# Editing an antibody Fv against a MoaF-like domain-containing protein

The target was a MoaF-like domain-containing protein from Cytophagales.

Target sequence: MKLLSIVAMLLTTATALAQTPANSSAVQNKVWHYSLSGYEVDMTYLSDTTLRWQDKTRDETDPCKTHRLSDHTLLVGWYESDKTFVSLYSDFATGEAYCHVFRPDGKIIPMKGTLVPKK

Starting Fv, numbered sequentially along each chain: VH: EVQLVESGGGLVQPGGSLRLSCAASGFTLSSGSMHWVRQAPGKGLEWVAYILLDTGDTSYADSVKGRFTISADTSKNTAYLQMNSLRAEDTAVYYCARYYYTNDELRGYWGQGTLVTVSS VL: DIQMTQSPSSLSASVGDRVTITCRASQSIYKSLAWYQQKPGKAPKLLIYSADSLQSGVPSRFSGSRSGTDFTLTISSLQPEDFATYYCQQDDFISFTFGQGTKVEIK

In silico complex, binder last:
């Protein structure tokens, strides 16, 4: 009786291991416009490991790390080419965004705001 | 019309205190950055402090850390610089400046400045 | 921290001269650089933003350019009203660094 239950638990844990992919087709390869504490930037999530960000003065494609926190929320971290690190939380359902910007001099700058799809 | 108007400058003795105000009109102070920049007589421009209006994050130049405090009251559409333990080297024209995007371009707007003189 | 090294600190020129002022950033700032003009007793006036974009109402004789971390303000034909002090500034949203200024004087 108990041996059969143990086998069933092992089978169910093996079948329930995969997370949903961090970037869905609703998010990936689309341009998202962020306004963070008055700073404006466009984000394109090319894959779970690559993003492009651009503002009026910069256009940069960087490696990133992605956590899919829910069906509509991402936590993405990356280094910019100047060694600034960004941790960005995005809720694609509500349009809320939060980030911490880690400057090379050790300052941590909290920013918050919104995101919307760009046509 | 977007305007920033500084006030509160004047003559003060060393060790004294002064509070500068930066009143905004033509837009609402709800997000973006506000800065204080000063210029000593015959010298260049020196950044003093910023505040991010929606998070309250602040930063200061080393020359003023621990003596100056930047703040804002969004209900009064006004930013402030509280200056304590004033020194002769703090003598300058103090400008406030705001940076924000318009038509996807970053734009800086500056006030006219207010003079602070720290003298015995 | 990013340092902005501006040169020359002063120059003398005649009306009609081509004037070039340079500014070097200590690390890459892409196009996040502004040029300001300041006359005595006045607030700085924005001339150029995003390294090479002319502010509305500024005469077309003013131009900006970038090569890597080197930035240039050019006045193609100096006018009497252009005798002033010029500053470069890193105009990153939260990071503000000024060059030391270049005074342009009548020869």

All structures and changes in binding described here were computed, not measured.

## Heavy-chain D57S

The first design replaced Asp57 in CDR-H2 with a small, neutral serine. The starting Fv, which served as the reference, could not be placed reliably on the target, so Asp57 had no assignable contacts. The edit was predicted to impair binding, and the placement stayed uncertain.

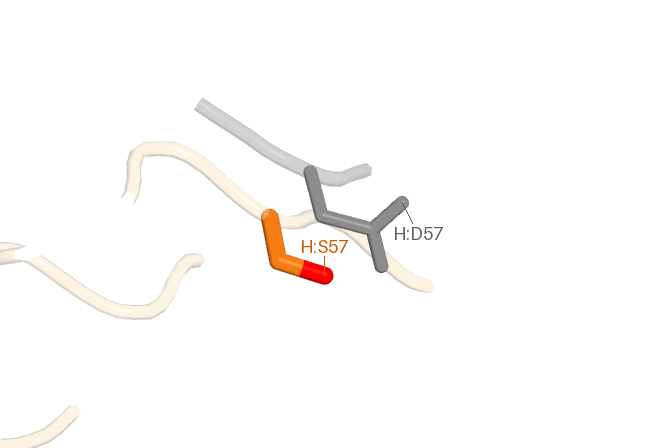
Heavy-chain D57S, with the old binder overlaid on the new pose, the old side chain gray and the new one orange; target residues, blue in these close-ups, are too distant to appear. Each close-up shows one of several predicted models, with close polar atoms joined by dashes; a bond that most other predictions lack is treated as absent in the text.

## Heavy-chain L52G

This edit removed the side chain of Leu52 in CDR-H2, whose partners were likewise unknown. By the model, the design was less likely to bind. Glycine can loosen a loop, but no dependable pose emerged to support that explanation.

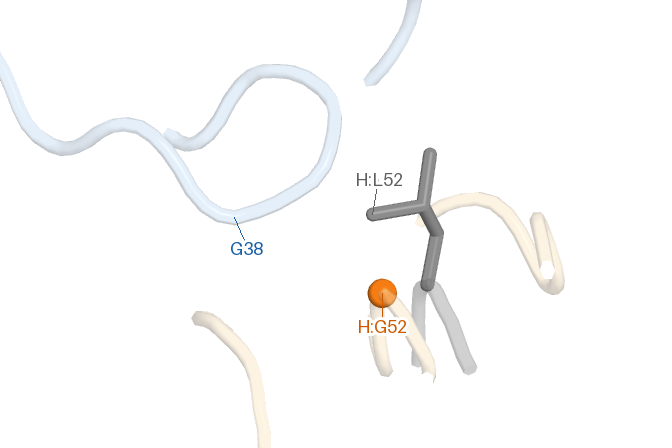
Heavy-chain L52G near target Gly38, with the old binder overlaid on the new pose.

## Light-chain I94M

In CDR-L3, the branched Ile94, as yet without defined contacts, became a more flexible methionine. The exchange was predicted to be harmful and left the binding site unresolved.

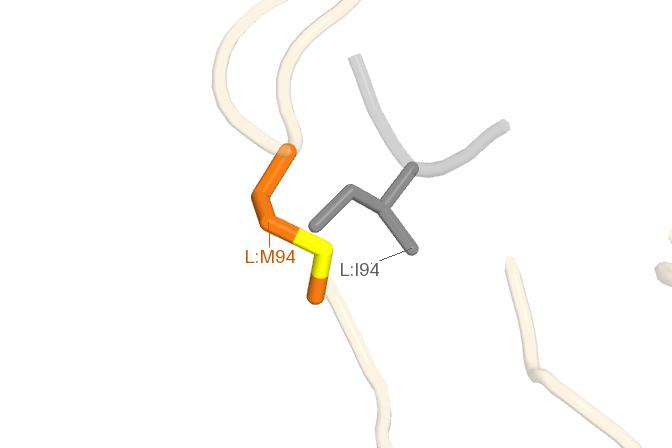
Light-chain I94M, with the old binder overlaid on the new pose and no target residue within range.

## Light-chain K31N

Lys31 in CDR-L1, also without a known partner, gave way to a shorter, uncharged asparagine. The model judged binding less likely and offered no trustworthy contacts to show why.

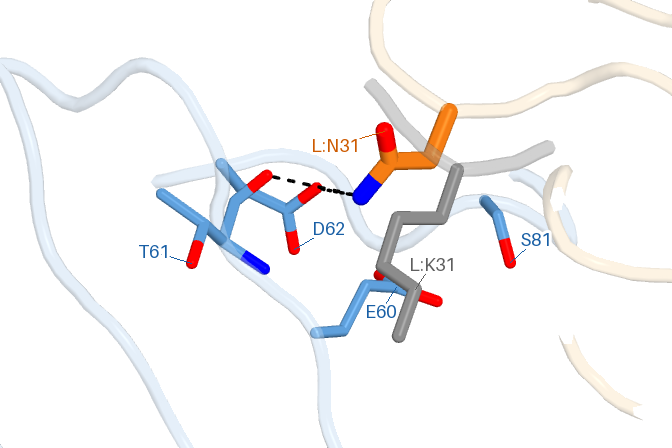
Light-chain K31N near target Glu60, Thr61, Asp62 and Ser81, with the old binder overlaid on the new pose.

## Heavy-chain T55S

Serine kept the hydroxyl of Thr55, an unplaced CDR-H2 residue, while dropping its methyl group. This was predicted to impair binding, and the pose remained in doubt.

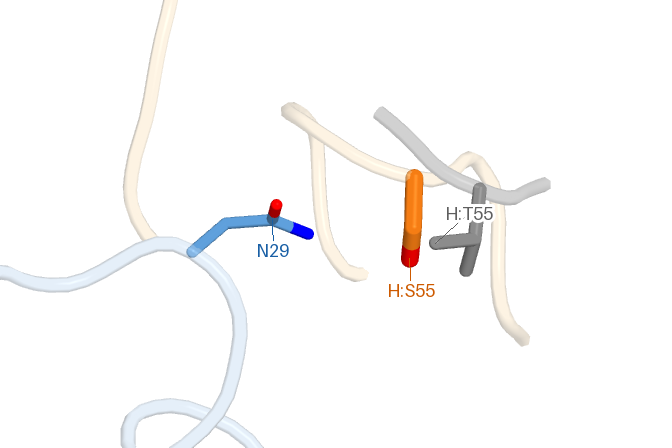
Heavy-chain T55S near target Asn29, with the old binder overlaid on the new pose.

## Heavy-chain N103I

The polar Asn103 in CDR-H3, which had no established contacts, became a hydrophobic isoleucine. The resulting Fv was less likely to bind, by the model, and still lacked a settled orientation.

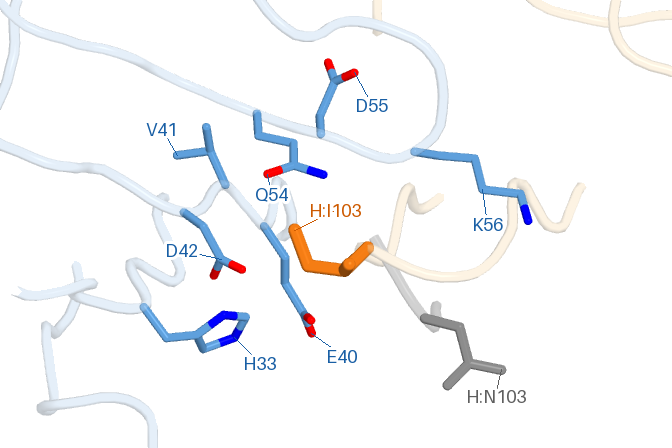
Heavy-chain N103I near target His33, Glu40, Asp42 and Lys56, with the old binder overlaid on the new pose.

## Light-chain K31F

The next design returned to the unplaced Lys31 and substituted an aromatic ring. Like asparagine, phenylalanine was predicted to be harmful, with no credible interface to interpret.

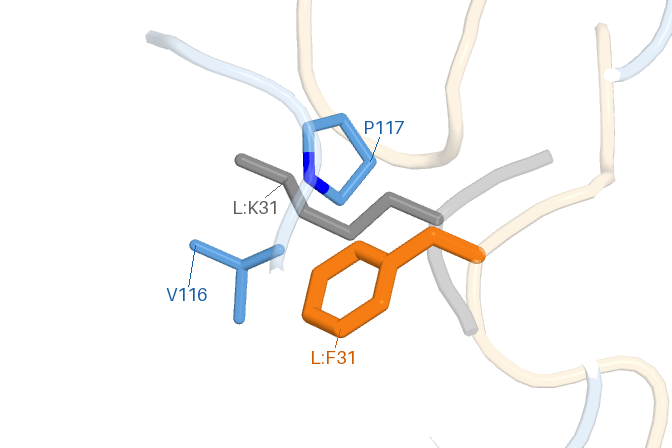
Light-chain K31F near target Val116 and Pro117, with the old binder overlaid on the new pose.

## Heavy-chain D104Y

Tyrosine replaced Asp104 in CDR-H3, trading a charge with no known partner for a bulky ring. Predicted binding was impaired, and the location of the Fv stayed unclear.

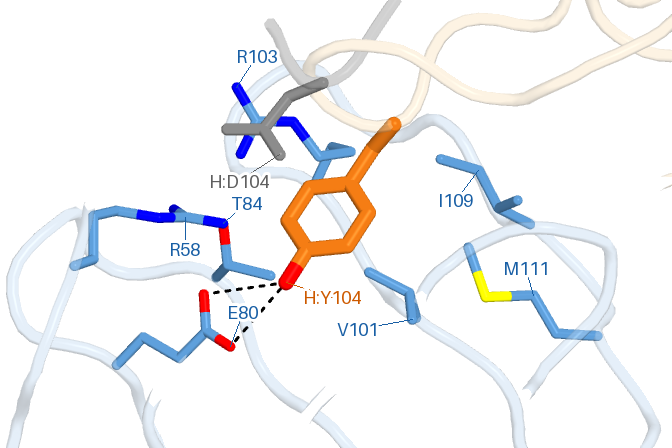
Heavy-chain D104Y near target Arg58, Glu80, Arg103 and Ile109, with the old binder overlaid on the new pose.

## Heavy-chain T55D

This edit put a negative charge in place of Thr55, whose contacts were still undefined. The model made the design less likely to bind and gave it no reliable pose. The starting Fv remained the reference.

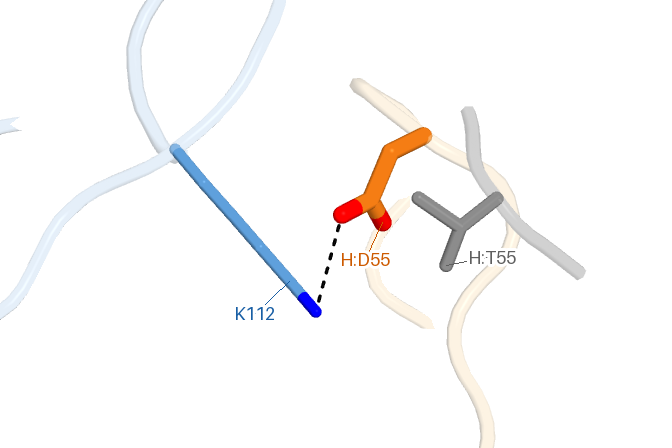
Heavy-chain T55D near target Lys112, with the old binder overlaid on the new pose.

## Heavy-chain D57F

Asp57, with no assignable partner, was now exchanged for phenylalanine. The edit was predicted to improve binding greatly, and this design became the reference.

The Fv took up a defined pose, with Phe57 lying against Ile109 and Pro110 on a target strand. These nonpolar side chains suit an aromatic ring, whereas burying an aspartate against them would cost it its hydration. Serine had also removed the charge without helping, so the gain probably came from the added hydrophobic surface.

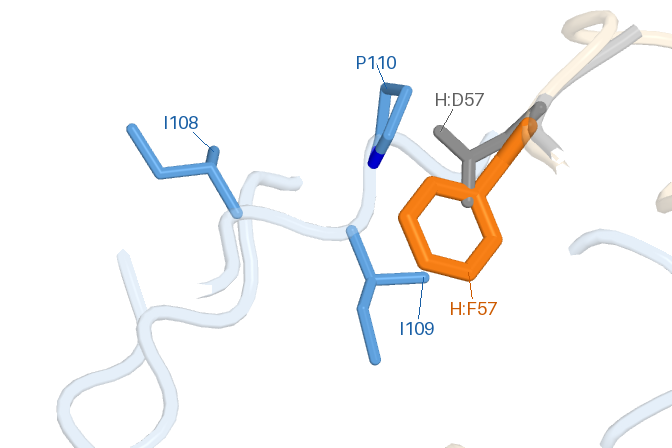
Heavy-chain D57F beside target Ile108, Ile109 and Pro110.

## Light-chain S32A

In the new reference, Ser32 of CDR-L1 only grazed target Thr57. Changing it to alanine was predicted to be harmless but no real help, and the edit was not kept. Ala32 rested more fully on the threonine, a contact apparently too minor to matter.

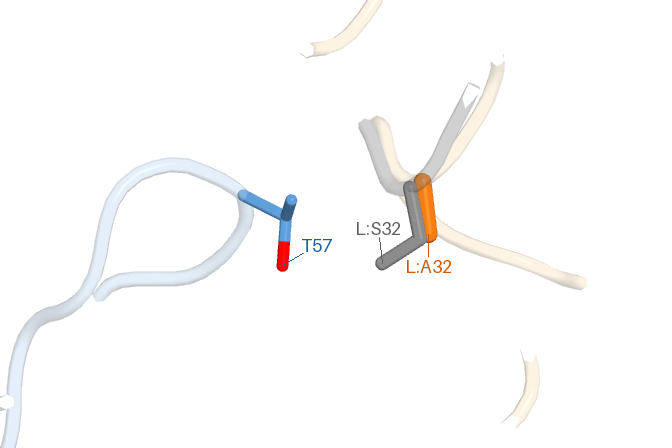
Light-chain S32A beside target Thr57.

## Light-chain I94T

Ile94, which lay against target Arg103, Lys107 and Ile109, became the smaller, polar threonine. By the model, this design was far less likely to bind, and it was set aside.

Thr94 still touched Arg103 and Lys107 but no longer reached Ile109. Light-chain Asp92 gained a salt bridge to target Arg103, which evidently did not compensate. The lost hydrophobic contact may have mattered in this particular design, though the contacts alone did not explain so large a drop.

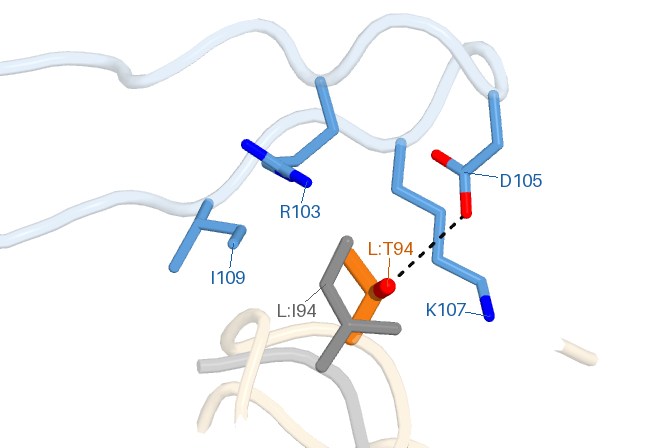
Light-chain I94T beside target Arg103, Asp105, Lys107 and Ile109.

## Heavy-chain N103L

Leucine replaced Asn103, which made no persistent contact with the target in the reference. The edit was predicted to be very harmful, and the Fv lost its defined pose.

No broken contact accounted for this. Since isoleucine had also fared poorly, asparagine may have supported the shape of CDR-H3 in a way that aliphatic residues could not.

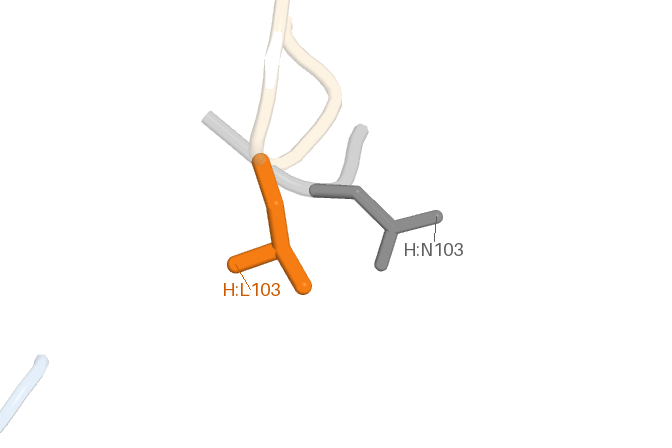
Heavy-chain N103L, overlaid on the earlier design's pose, with no target residue within range.

## Light-chain Y30D

Tyr30 in CDR-L1 leaned on target Arg58 and hydrogen-bonded to target Ser81. Replacing it with aspartate was predicted to impair binding severely.

The model could no longer place the Fv with confidence. Although aspartate can pair with arginine, it offered no ring for packing, and its charge may have been unwelcome near target Glu60 and Asp82.

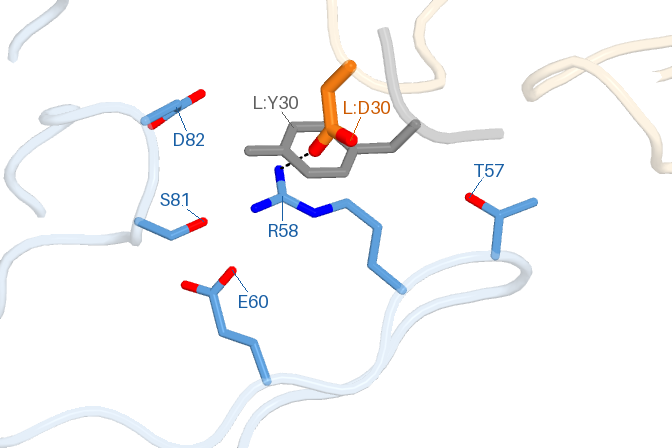
Light-chain Y30D with target Thr57, Arg58, Glu60, Ser81 and Asp82.

## Light-chain Y30F

Phenylalanine kept the ring with which Tyr30 met target Arg58 but removed the hydroxyl that bonded to Ser81. This was predicted to be helpful, and the design, carrying heavy-chain Phe57 and light-chain Phe30, became the reference.

Phe30 packed against target Arg58 and Asp82. Elsewhere, heavy-chain Asn103 gained a backbone hydrogen bond to target Glu40, and heavy-chain Asp104 formed a salt bridge with target Lys118. Together with the aspartate result, this suggested that the ring was the useful part of tyrosine, and that shedding the hydroxyl let the Fv settle more favorably.

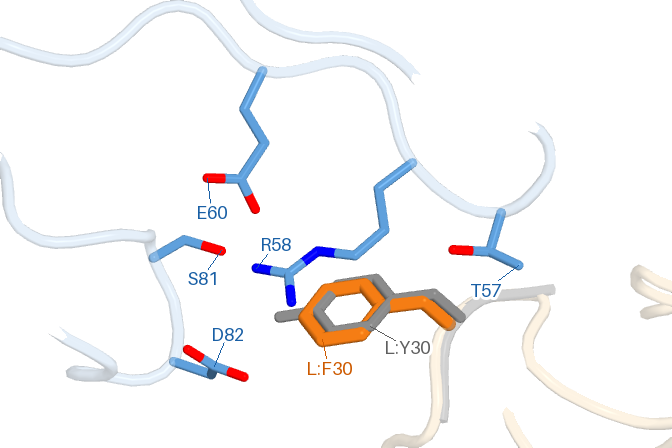
Light-chain Y30F with target Thr57, Arg58, Glu60, Ser81 and Asp82.

## Light-chain I94T alongside Phe30

Threonine was tried again in place of Ile94, which still touched target Arg103, Lys107 and Ile109. This time the edit was predicted to be about neutral, and the reference kept isoleucine.

Thr94 retained only the Lys107 contact, while heavy-chain Asp54 gained a backbone hydrogen bond to target Lys112. The interface with Phe30 perhaps depended less on position 94. The same edit could thus have very different predicted effects in designs only one residue apart.

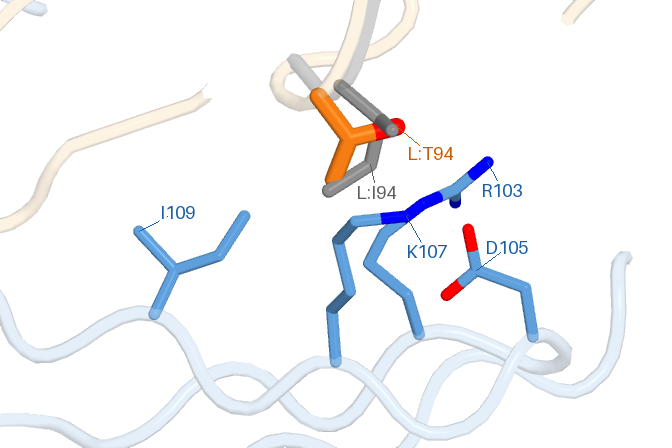
Light-chain I94T in the Phe30 design, beside target Arg103, Asp105, Lys107 and Ile109.

## Light-chain F93L

Phe93 in CDR-L3, which sat against target Tyr39 and Ile109, became leucine. The model rated the design more likely to bind, and it became the reference.

Leu93 kept both contacts and also reached target Met111. In addition, light-chain Asp91 formed a hydrogen bond to target Tyr39, and heavy-chain Leu52 came to rest on target Ser37. The smaller, branched side chain probably fitted this hydrophobic patch better than a flat ring, allowing neighboring loops to close in.

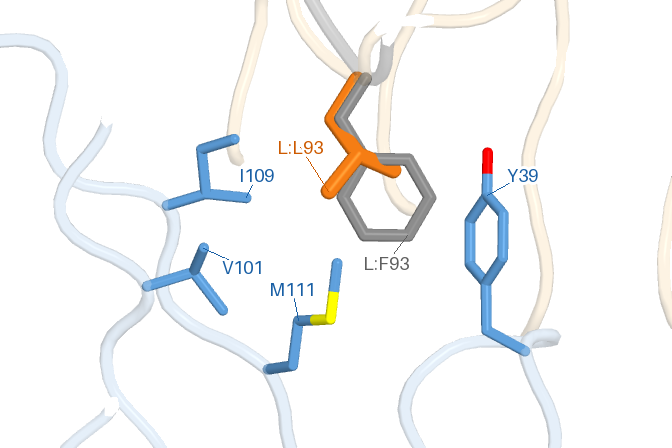
Light-chain F93L among target Tyr39, Val101, Ile109 and Met111.

## The design with heavy-chain D57F and light-chain Y30F and F93L

The best design overall combined these three edits. It had a confidently modelled interface and was predicted to be far more likely to bind than the starting Fv.

Final Fv: VH: EVQLVESGGGLVQPGGSLRLSCAASGFTLSSGSMHWVRQAPGKGLEWVAYILLDTGFTSYADSVKGRFTISADTSKNTAYLQMNSLRAEDTAVYYCARYYYTNDELRGYWGQGTLVTVSS VL: DIQMTQSPSSLSASVGDRVTITCRASQSIFKSLAWYQQKPGKAPKLLIYSADSLQSGVPSRFSGSRSGTDFTLTISSLQPEDFATYYCQQDDLISFTFGQGTKVEIK

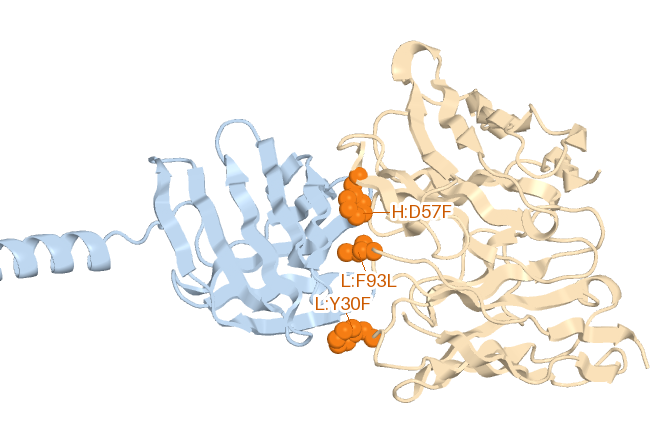
The final complex, with the target pale blue, the binder pale orange and the side chains that differ from the start as orange spheres.

## What the target wants from a binder

The predictions favored hydrophobic coverage of the target strand from Ile108 to Met111 and of nearby Tyr39. This called for an aromatic ring at heavy-chain position 57, leucine over phenylalanine at light-chain 93, and isoleucine as the safer choice at light-chain 94. Heavy-chain Leu52 and Thr55 added packing on target Met111. At light-chain 30, the preference was for an uncharged ring against target Arg58, with phenylalanine ahead of tyrosine.

Modelled hydrogen bonds surrounded this packing. Heavy-chain Asp54 bonded to target Ser37, heavy-chain Thr55 to the backbone of target Pro110, and light-chain Asp91 to target Tyr39. In CDR-H3, Tyr101, Asn103 and Asp104 made backbone hydrogen bonds with target Gly38 or Glu40.

The predictions argued against small polar residues at heavy-chain 57, aspartate at light-chain 30, and leucine or isoleucine at heavy-chain 103. The other unfavorable edits, at heavy-chain 52, 55 and 104, at light-chain 31, and to methionine at light-chain 94, were tried only before a pose emerged and so gave weaker guidance. Like charges remained close between heavy-chain Lys65 and target Lys107, and between heavy-chain Asp104 and target Glu40; relieving them in this interface was not tested.